Q: What are the starting design and its target, and how do they sit together?

The target, an unannotated protein from a freshwater metagenome, or possibly one domain of it: MHVTGITCAISHSGANTVKIALEKATAMNIKSSFDLNIRRKLWSEEDAKKVLAPLAKNVDLLIGGEDEYQAVFGAQEPKNVLAEANKRGCKIAVMTKGDQKMRYSIDGNYAELTPPKVVAVDPVGSGDAFTGGVIAGLLSGMSAQQALEQGSICGALVASMFGDWTGIPTGVAGVVSSQIAQKVRGN

The starting design, a 66-residue minibinder: HPLSREEQIAFLEDLRANMEKGAEVYDRAEKAAAGISPELEAEANHMRRILLRIIRKINEQLAALA

The predicted pose of the binder on its target:
């Protein structure tokens, strides 16, 4: 189950629906994800904090930008904010910053991941593609780290132009790409 | 060490399979929310559309490698 802060901002019924859905997912042991996704055109950061801070707990995956985490959790060092999210029962807490280094904490274990560098022709929807790639990885039984690596590839793929792919697999020649290459070639 | 053409195809095919499985999960979630919660239906539909967009990009890359 995936929910966003946008749904909470649209109406009181939307915020209450997200609250009930997250509570039921926890009670039923259904995997959940929450994207903070603060649309400042819809509400102030203060109002977003009042609604989102009580909801940002007990999810399998919490995603947001650095500024969104700080708006919801308070101005703190990224490592400490992510650790606080884990203490609230968020298993995987991910802090993004565009195409820059992302920061994450998995069950209190902090780490960083640099997304692949691509020529961004159309960055629209690359953040959503990252989230979609992560969720699809988790649903496929990947580890949290593998799912985050897959998500970074999906974000880069959506942002890049046609024919630019030849650099992406080699540029993300991390554990996933190397394991696939070994499987196909025996390398 | 760059991936060969065959290695890129295999990687993209594995990635596509993961996106297709995720899209099926969200198709079921969208149908389950239909007539119950328009907000949850819309969230599931949005996630499914994201995964389908990723699949479209993968298919474009596979066609370029063909």
């Amino acid at each position: 189950m995936h929910v966003t802060g946008i749904t909470c901002a649209i109406s009181h019924s939307g915020a209450n629906t997200v609250k009930i859905a997250l509570e039921k997912a926890t009670a039923m042991n259904i995997k959940s994800s929450f994207d903070l996704n603060i649309r400042r055109k819809l509400w102030s950061e203060e109002d977003a904090k009042k609604v989102l801070a009580p909801l940002a707990k007990n999810v399998d995956l919490l995603i947001g930008g650095e500024d969104e985490y700080q708006a919801v959790f308070g101005a703190q060092e990224p490592k400490n904010v992510l650790a606080e999210a884990n203490k609230r029962g968020c298993k995987i807490a991910v802090m993004t910053k565009g195409d820059q280094k992302m920061r994450y904490s998995i069950d209190g274990n902090y780490a960083e991941l640099t997304p692949p560098k691509v020529v961004a022709v159309d960055p629209v929807g690359s953040g959503d593609a990252f989230t979609g790639g992560v969720i699809a990885g988790l649903l496929s039984g990947m580890s949290a780290q593998q799912a985050l690596e897959q998500g970074s590839i999906c974000g880069a793929l959506v942002a890049s132009m046609f024919g630019d792919w030849t650099g992406i697999p080699t540029g993300v020649a991390g554990v996933v790409s190397s394991q696939i290459a070994q499987k196909v070639r025996g390398n | 060490h760059p991936l060969s053409r065959e290695e890129q195809i295999a990687f993209l095919e594995d990635l596509r399979a993961n996106m297709e499985k995720g899209a099926e999960v969200y198709d079921r979630a969208e149908k389950a929310a239909a007539g119950i919660s328009p907000e949850l239906e819309a969230e599931a539909n949005h996630m499914r559309r994201i995964l389908l967009r990723i699949i479209r990009k993968i298919n474009e890359q596979l066609a370029a490698l063909a």

A: Every structure and outcome here is computed, and none is a laboratory measurement. The binder lays two helices across a largely helical surface. On the first, Phe11, Leu15 and Met19 cover target residues including Trp165, Gln150 and Ala136. On the second, Glu43 hydrogen-bonds to the target's Thr4 and Thr7, while Leu51 and Ile54 rest against its Gly132 and Ala129.

Q: How does Ser4Pro fare in the binder?

A: It scores level with the starting design, which remains the incumbent, the best design so far. Neither side chain makes steady target contact from this loop. Binder Phe11 loses touch with the target's Ile180, at no evident cost.

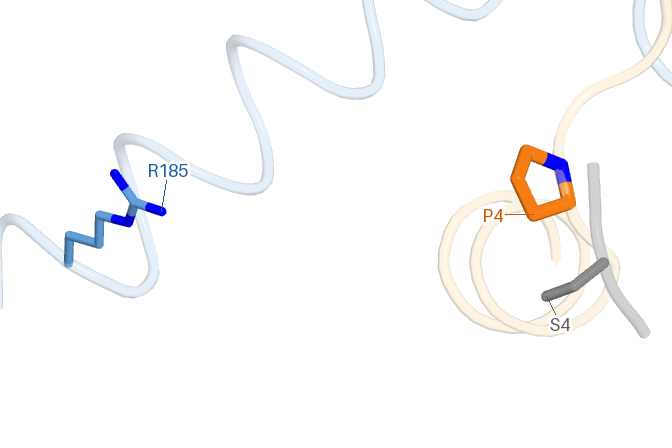
Ser4Pro is shown near target Arg185, with the old side chain gray, the new one orange and target residues blue. Throughout, dashed lines are the polar contacts of just the one model drawn; the text follows the consensus of the predictions, so the two can differ.

Q: What about Ala29Val, Glu39Ala, Arg53His and Gln61Arg together?

A: This mutant scores below the incumbent and is dropped. Val29 gains contact with the target's Ile30, but Ala39 trades the target's Thr7 and Gly14 for Thr17. His53 lacks arginine's hydrogen bond to the backbone of target Val124, and Arg61 keeps target Trp165 while losing Leu157. Binder Glu43 also gives up its backbone bond to target Thr4. These losses may outweigh the gains, though no single change can be blamed.

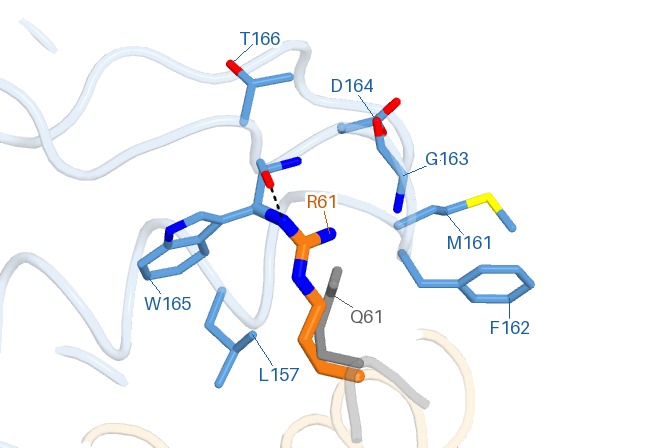
Gln61Arg is shown with target Leu157 and the stretch from Met161 to Thr166.

Q: And Leu51Phe?

A: It scores above the incumbent and takes its place. Leucine, on the second helix, touches the target's Gly132, whereas phenylalanine reaches Ala136 as well. Such small residues leave room on a helix surface, which a broad ring plausibly fills better. Elsewhere, binder Gln8 meets target Trp165 and binder Leu15 meets target Cys154, while binder Met19 leaves target Gly133.

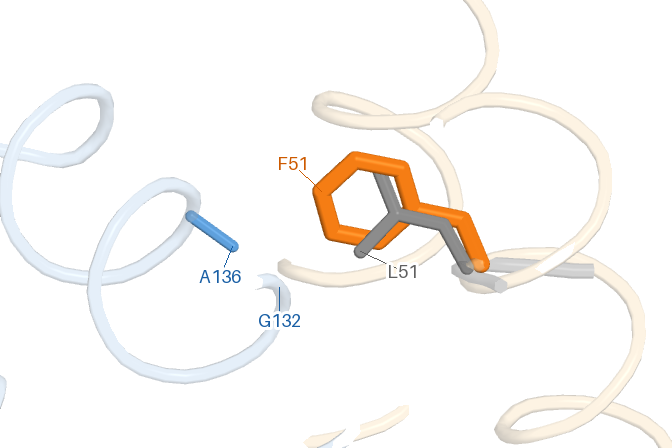
Leu51Phe is shown with target Gly132 and Ala136.

Q: What does Met19Phe do?

A: The mutant scores far below the incumbent and is discarded. The ring keeps methionine's contacts with the target's Ala136 and Cys154 and adds Gly132 and Gly133. However, binder His46 loses its hydrogen bond to target Asp128, and binder Arg53 loses its salt bridge to target Asp122 and its contact with Val158. A rigid ring may crowd a patch that binder Phe51 already occupies, disturbing the second helix where flexible methionine fits.

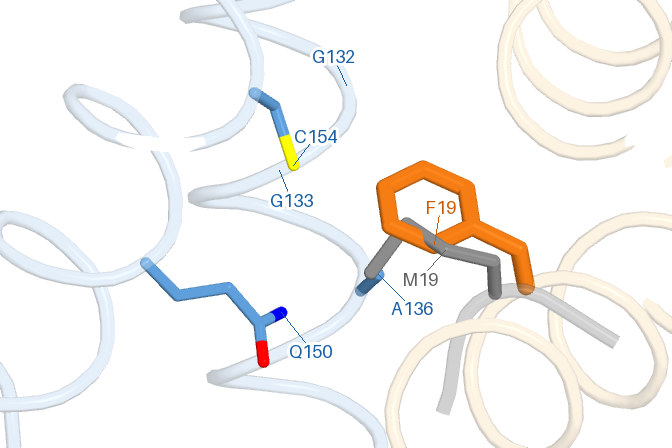
Met19Phe is shown with target Gly132, Gly133, Ala136, Gln150 and Cys154.

Q: How about Leu3Met, Ser37Glu, Leu40Met and Arg53Val?

A: Together they score about the same as the incumbent, which stays. Met3 loses the target's Ala173, and Glu37 loses serine's faint contact with target Thr17. Met40 holds target Thr17 and Ala21 and extends to Met1 and Val3. Val53 still touches target Val158 but cannot form arginine's bonds to Asp122 and Val124. Either those bonds matter little or gains elsewhere offset them.

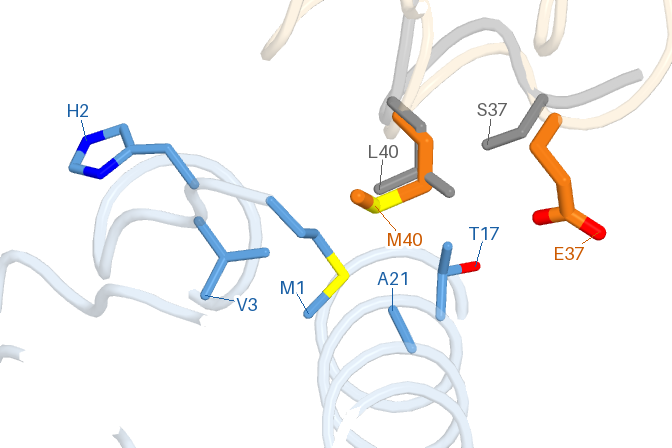
Leu40Met and Ser37Glu are shown with target Met1, His2, Val3, Thr17 and Ala21.

Q: What happens with Phe11Gln, Tyr26Trp, Glu39Leu and Ala64Leu?

A: The combination scores far below the incumbent and is set aside. The binder shifts on the target. Gln11 leaves the target's Ile153 and Trp165, touching Ala173 and Val176 and hydrogen-bonding to Ser177. Trp26 leaves target His2 and bonds to the backbone of Gly132. Leu39 loses target Thr17, and Leu64 loses target Phe162. Binder Gln8 and Leu15 also lose contacts. A polar residue on a greasy patch, or a bulkier ring, could unseat the first helix, but the changes are not separated.

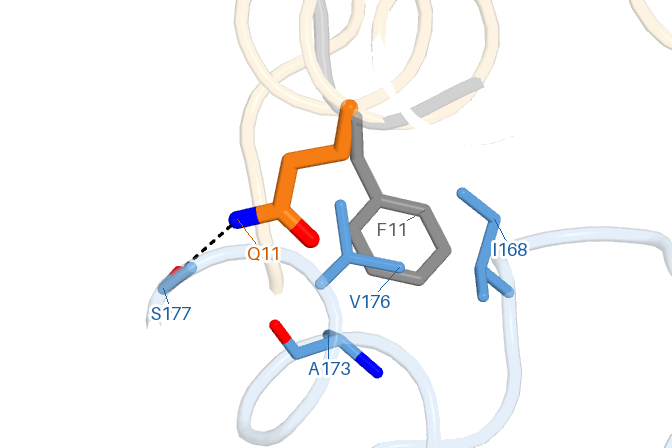
Phe11Gln is shown with target Ile168, Ala173, Val176 and Ser177, the old binder laid onto the new pose.

Q: And Leu3Asn, Met19Phe, Leu40Phe and Phe51Thr?

A: These score far below the incumbent and are not kept. The prediction finds no reliable placement for the binder, so the new contacts are unknown. Previously, Leu3 touched the target's Ala173, Leu40 its Thr17 and Ala21, and Met19 and Phe51 shared its Ala136. Met19Phe is costly alone, and a small, polar threonine probably cannot cover the surface that Phe51 does.

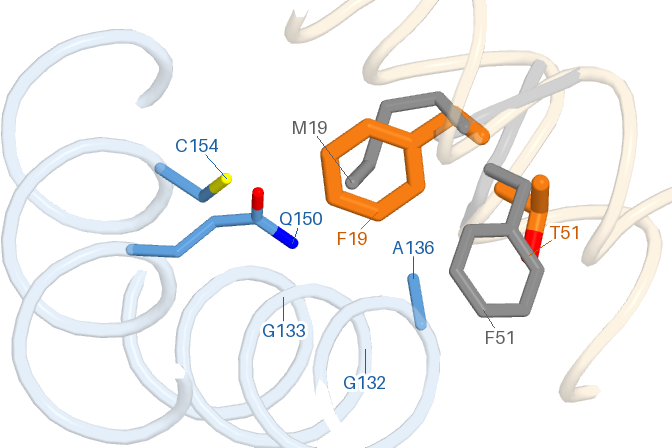
Met19Phe and Phe51Thr are shown with target Gly132, Gly133, Ala136, Gln150 and Cys154.

Q: What comes of Glu7Arg, Leu15Ala, Glu43Val and Arg53Gly?

A: The incumbent stays, as this mutant scores far below it. Again the binder's position is uncertain. In the incumbent, Glu7 touches the target's Ile180, Leu15 its Gln150 and Cys154, and Arg53 its Asp122, Val124 and Val158. Valine cannot reproduce Glu43's hydrogen bonds to target Thr4 and Thr7, alanine offers less packing surface than leucine, and glycine tends to destabilize helices. Any of these could contribute.

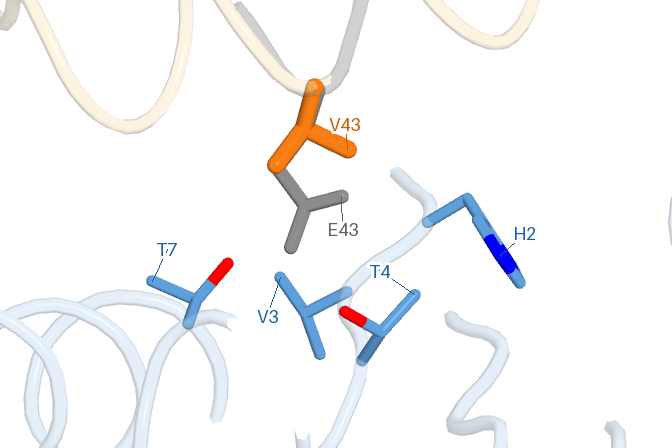
Glu43Val is shown with target His2, Val3, Thr4 and Thr7, the mutant laid onto the earlier design's pose.

Q: How do Phe11Leu, Asp14Arg, Gly22Ala and Gln61Arg fare?

A: They score above the incumbent, and all four are carried forward. Leu11 retains only the target's Val176, releasing Ile153 and Trp165. Arg14 hydrogen-bonds to target Gln179, where the shorter aspartate had no steady partner. Ala22 adds contact with target Ala136 and should favor a helix more than glycine does. Arg61 keeps target Leu157, trades Gly163 for Trp165 and bonds to Ser160. Binder Phe51 loses target Ala136, while binder Ile58 gains target Leu157. The credit belongs to the group, especially since Gln61Arg also appears in a mutant that scores lower.

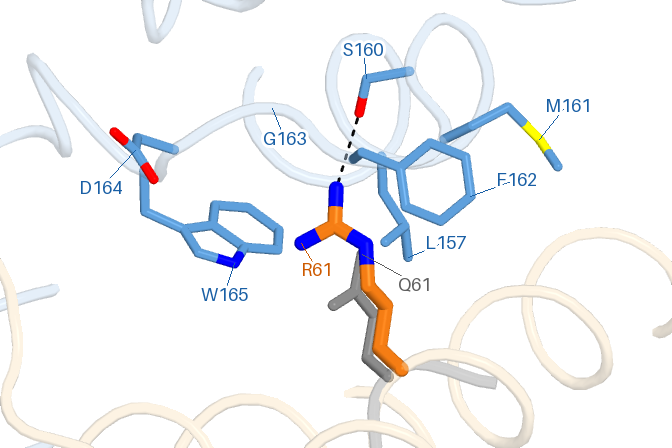
Gln61Arg is shown with target Leu157 and the stretch from Ser160 to Trp165.

Q: What does Met47Ile do?

A: It scores on a par with the new incumbent and is not adopted. Both side chains lie against the target's His2 and Ile135, so this second-helix position seems to accept either hydrophobic shape. Binder Tyr26 and Phe51 gain contacts, while binder Met19 loses target Cys154.

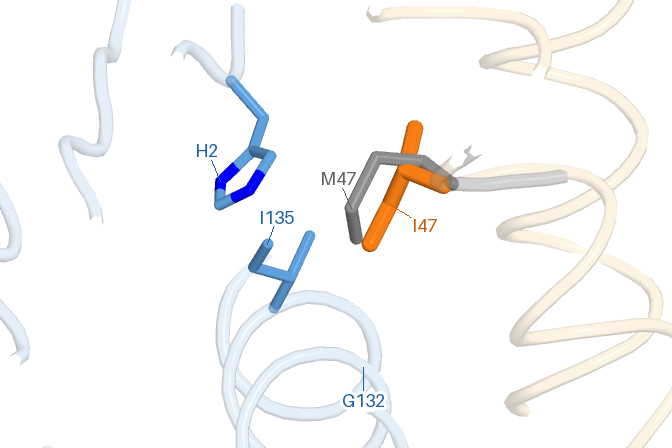
Met47Ile is shown with target His2, Gly132 and Ile135.

Q: And His46Tyr?

A: The mutant scores about even, leaving the incumbent in place. Tyrosine hydrogen-bonds to the target's Asp128 just as histidine does. Either can donate a hydrogen bond to a carboxylate, which may explain the tie.

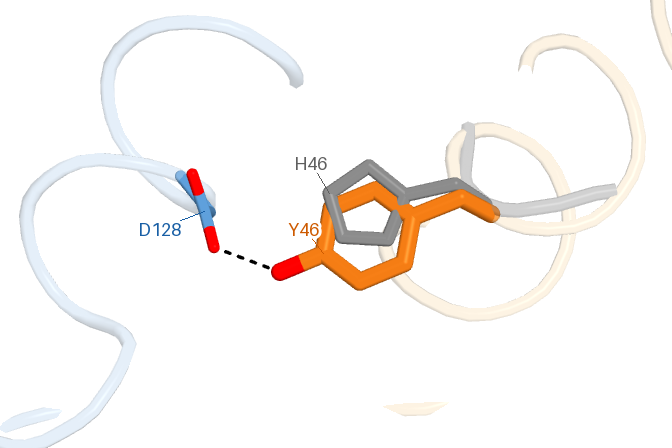
His46Tyr is shown with target Asp128.

Q: What about Ala33Val?

A: It scores neither above nor below the incumbent, which stands. Neither residue makes steady target contact from this spot on the first helix, so the added bulk has no apparent use.

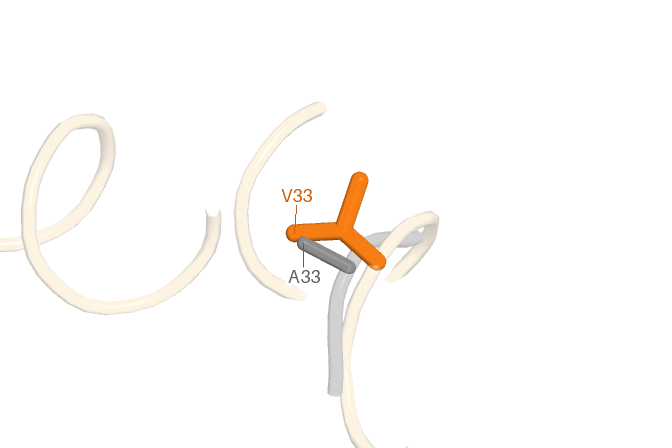
Ala33Val is shown, with no target residue close enough to draw.

Q: How does the set Met19Phe, Tyr26Phe, Glu30Asn and Glu39Val turn out?

A: It scores far below the incumbent and is dropped. Phe19 again adds the target's Gly132 and Gly133, while binder Ile54 loses target Cys154. Phe26 keeps target His2 and Ile135 and adds Leu139, and position 30 stays out of contact. Val39 retains target Thr17 but loses Thr7, Gly14 and glutamate's hydrogen bond to Ser13. Met19Phe is the likeliest cause, given its effect alone, though the others may add to it.

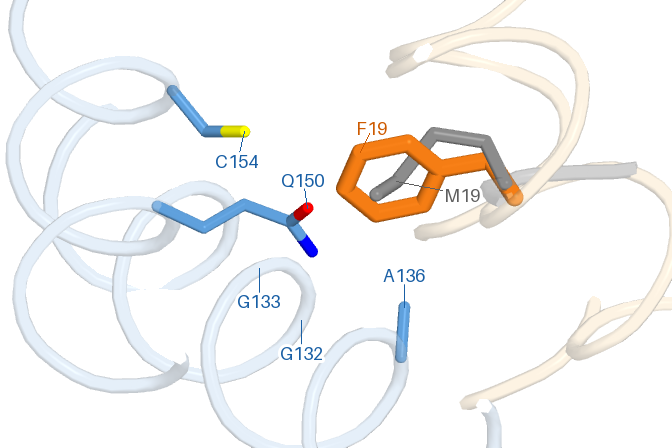
Met19Phe is shown with target Gly132, Gly133, Ala136, Gln150 and Cys154.

Q: And Pro38Glu?

A: It scores much the same as the incumbent and is not kept. Neither proline nor glutamate, at the start of the second helix, has a steady partner on the target.

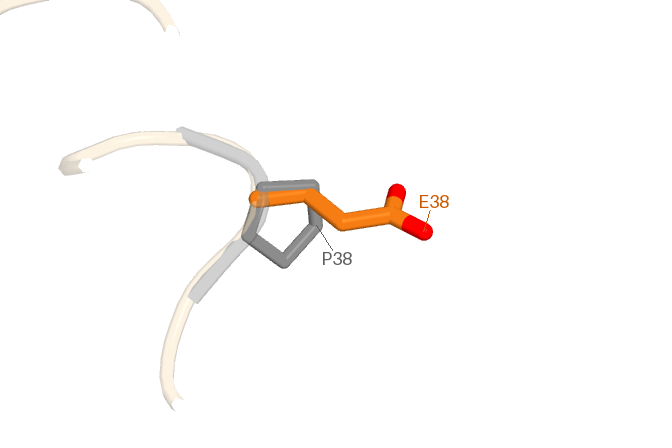
Pro38Glu is shown, with no target residue near enough to draw.

Q: What does Ala29Asp do?

A: The mutant scores level, so the incumbent holds. This first-helix position makes no steady target contact before or after, and the added charge appears to be tolerated.

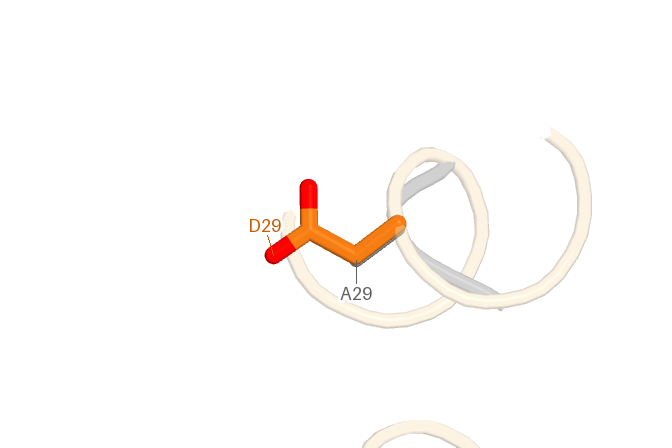
Ala29Asp is shown, with no target residue within drawing range.

Q: Which design comes out best?

A: The incumbent carrying Phe11Leu, Asp14Arg, Gly22Ala, Leu51Phe and Gln61Arg scores far above the start, and its interface is predicted with confidence.

Its sequence: HPLSREEQIALLERLRANMEKAAEVYDRAEKAAAGISPELEAEANHMRRIFLRIIRKINERLAALA

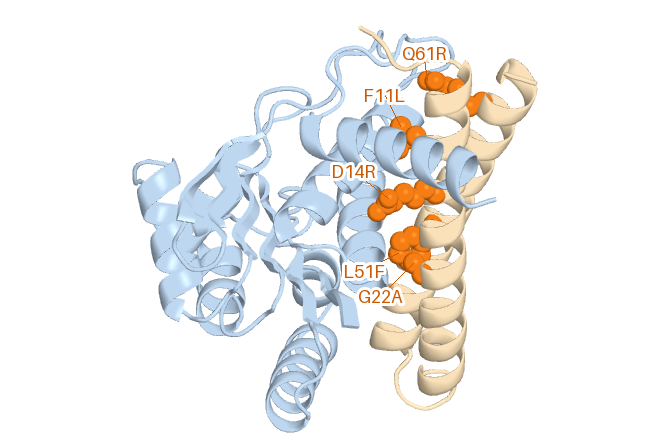
The whole final complex is shown, with the target pale blue, the binder pale orange and side chains that differ from the start as orange spheres.

Q: What does this target want from a binder?

A: The predictions favor a hydrophobic center over the target's Gly132, Ala136 and Cys154, with flexible methionine at binder position 19 and phenylalanine at 51. These two choices have support from single changes. Binder Ala22 and Ile54 complete that patch, and either methionine or isoleucine serves at 47.

Around the center, the best model uses polar side chains. Binder Glu43 bonds to target Thr4 and Thr7, Glu39 to target Ser13, and Asn18 to target Ser140 and Gln150. Position 46 can offer histidine or tyrosine to target Asp128. Binder Arg14 and Arg61 reach target Gln179 and Ser160, though they are favored only as a group with Leu11 and Ala22. Binder positions 4, 29, 33 and 38 tolerate the single changes tried but gain nothing from them.

The clearest thing to avoid is phenylalanine at 19, which scores far below in every mutant carrying it, even where it touches more of the target. With less certainty, since these changes come only in groups, the predictions also discourage polar residues at 11 and 51, shrinking Leu15, and replacing Glu39 or Glu43 with nonpolar side chains.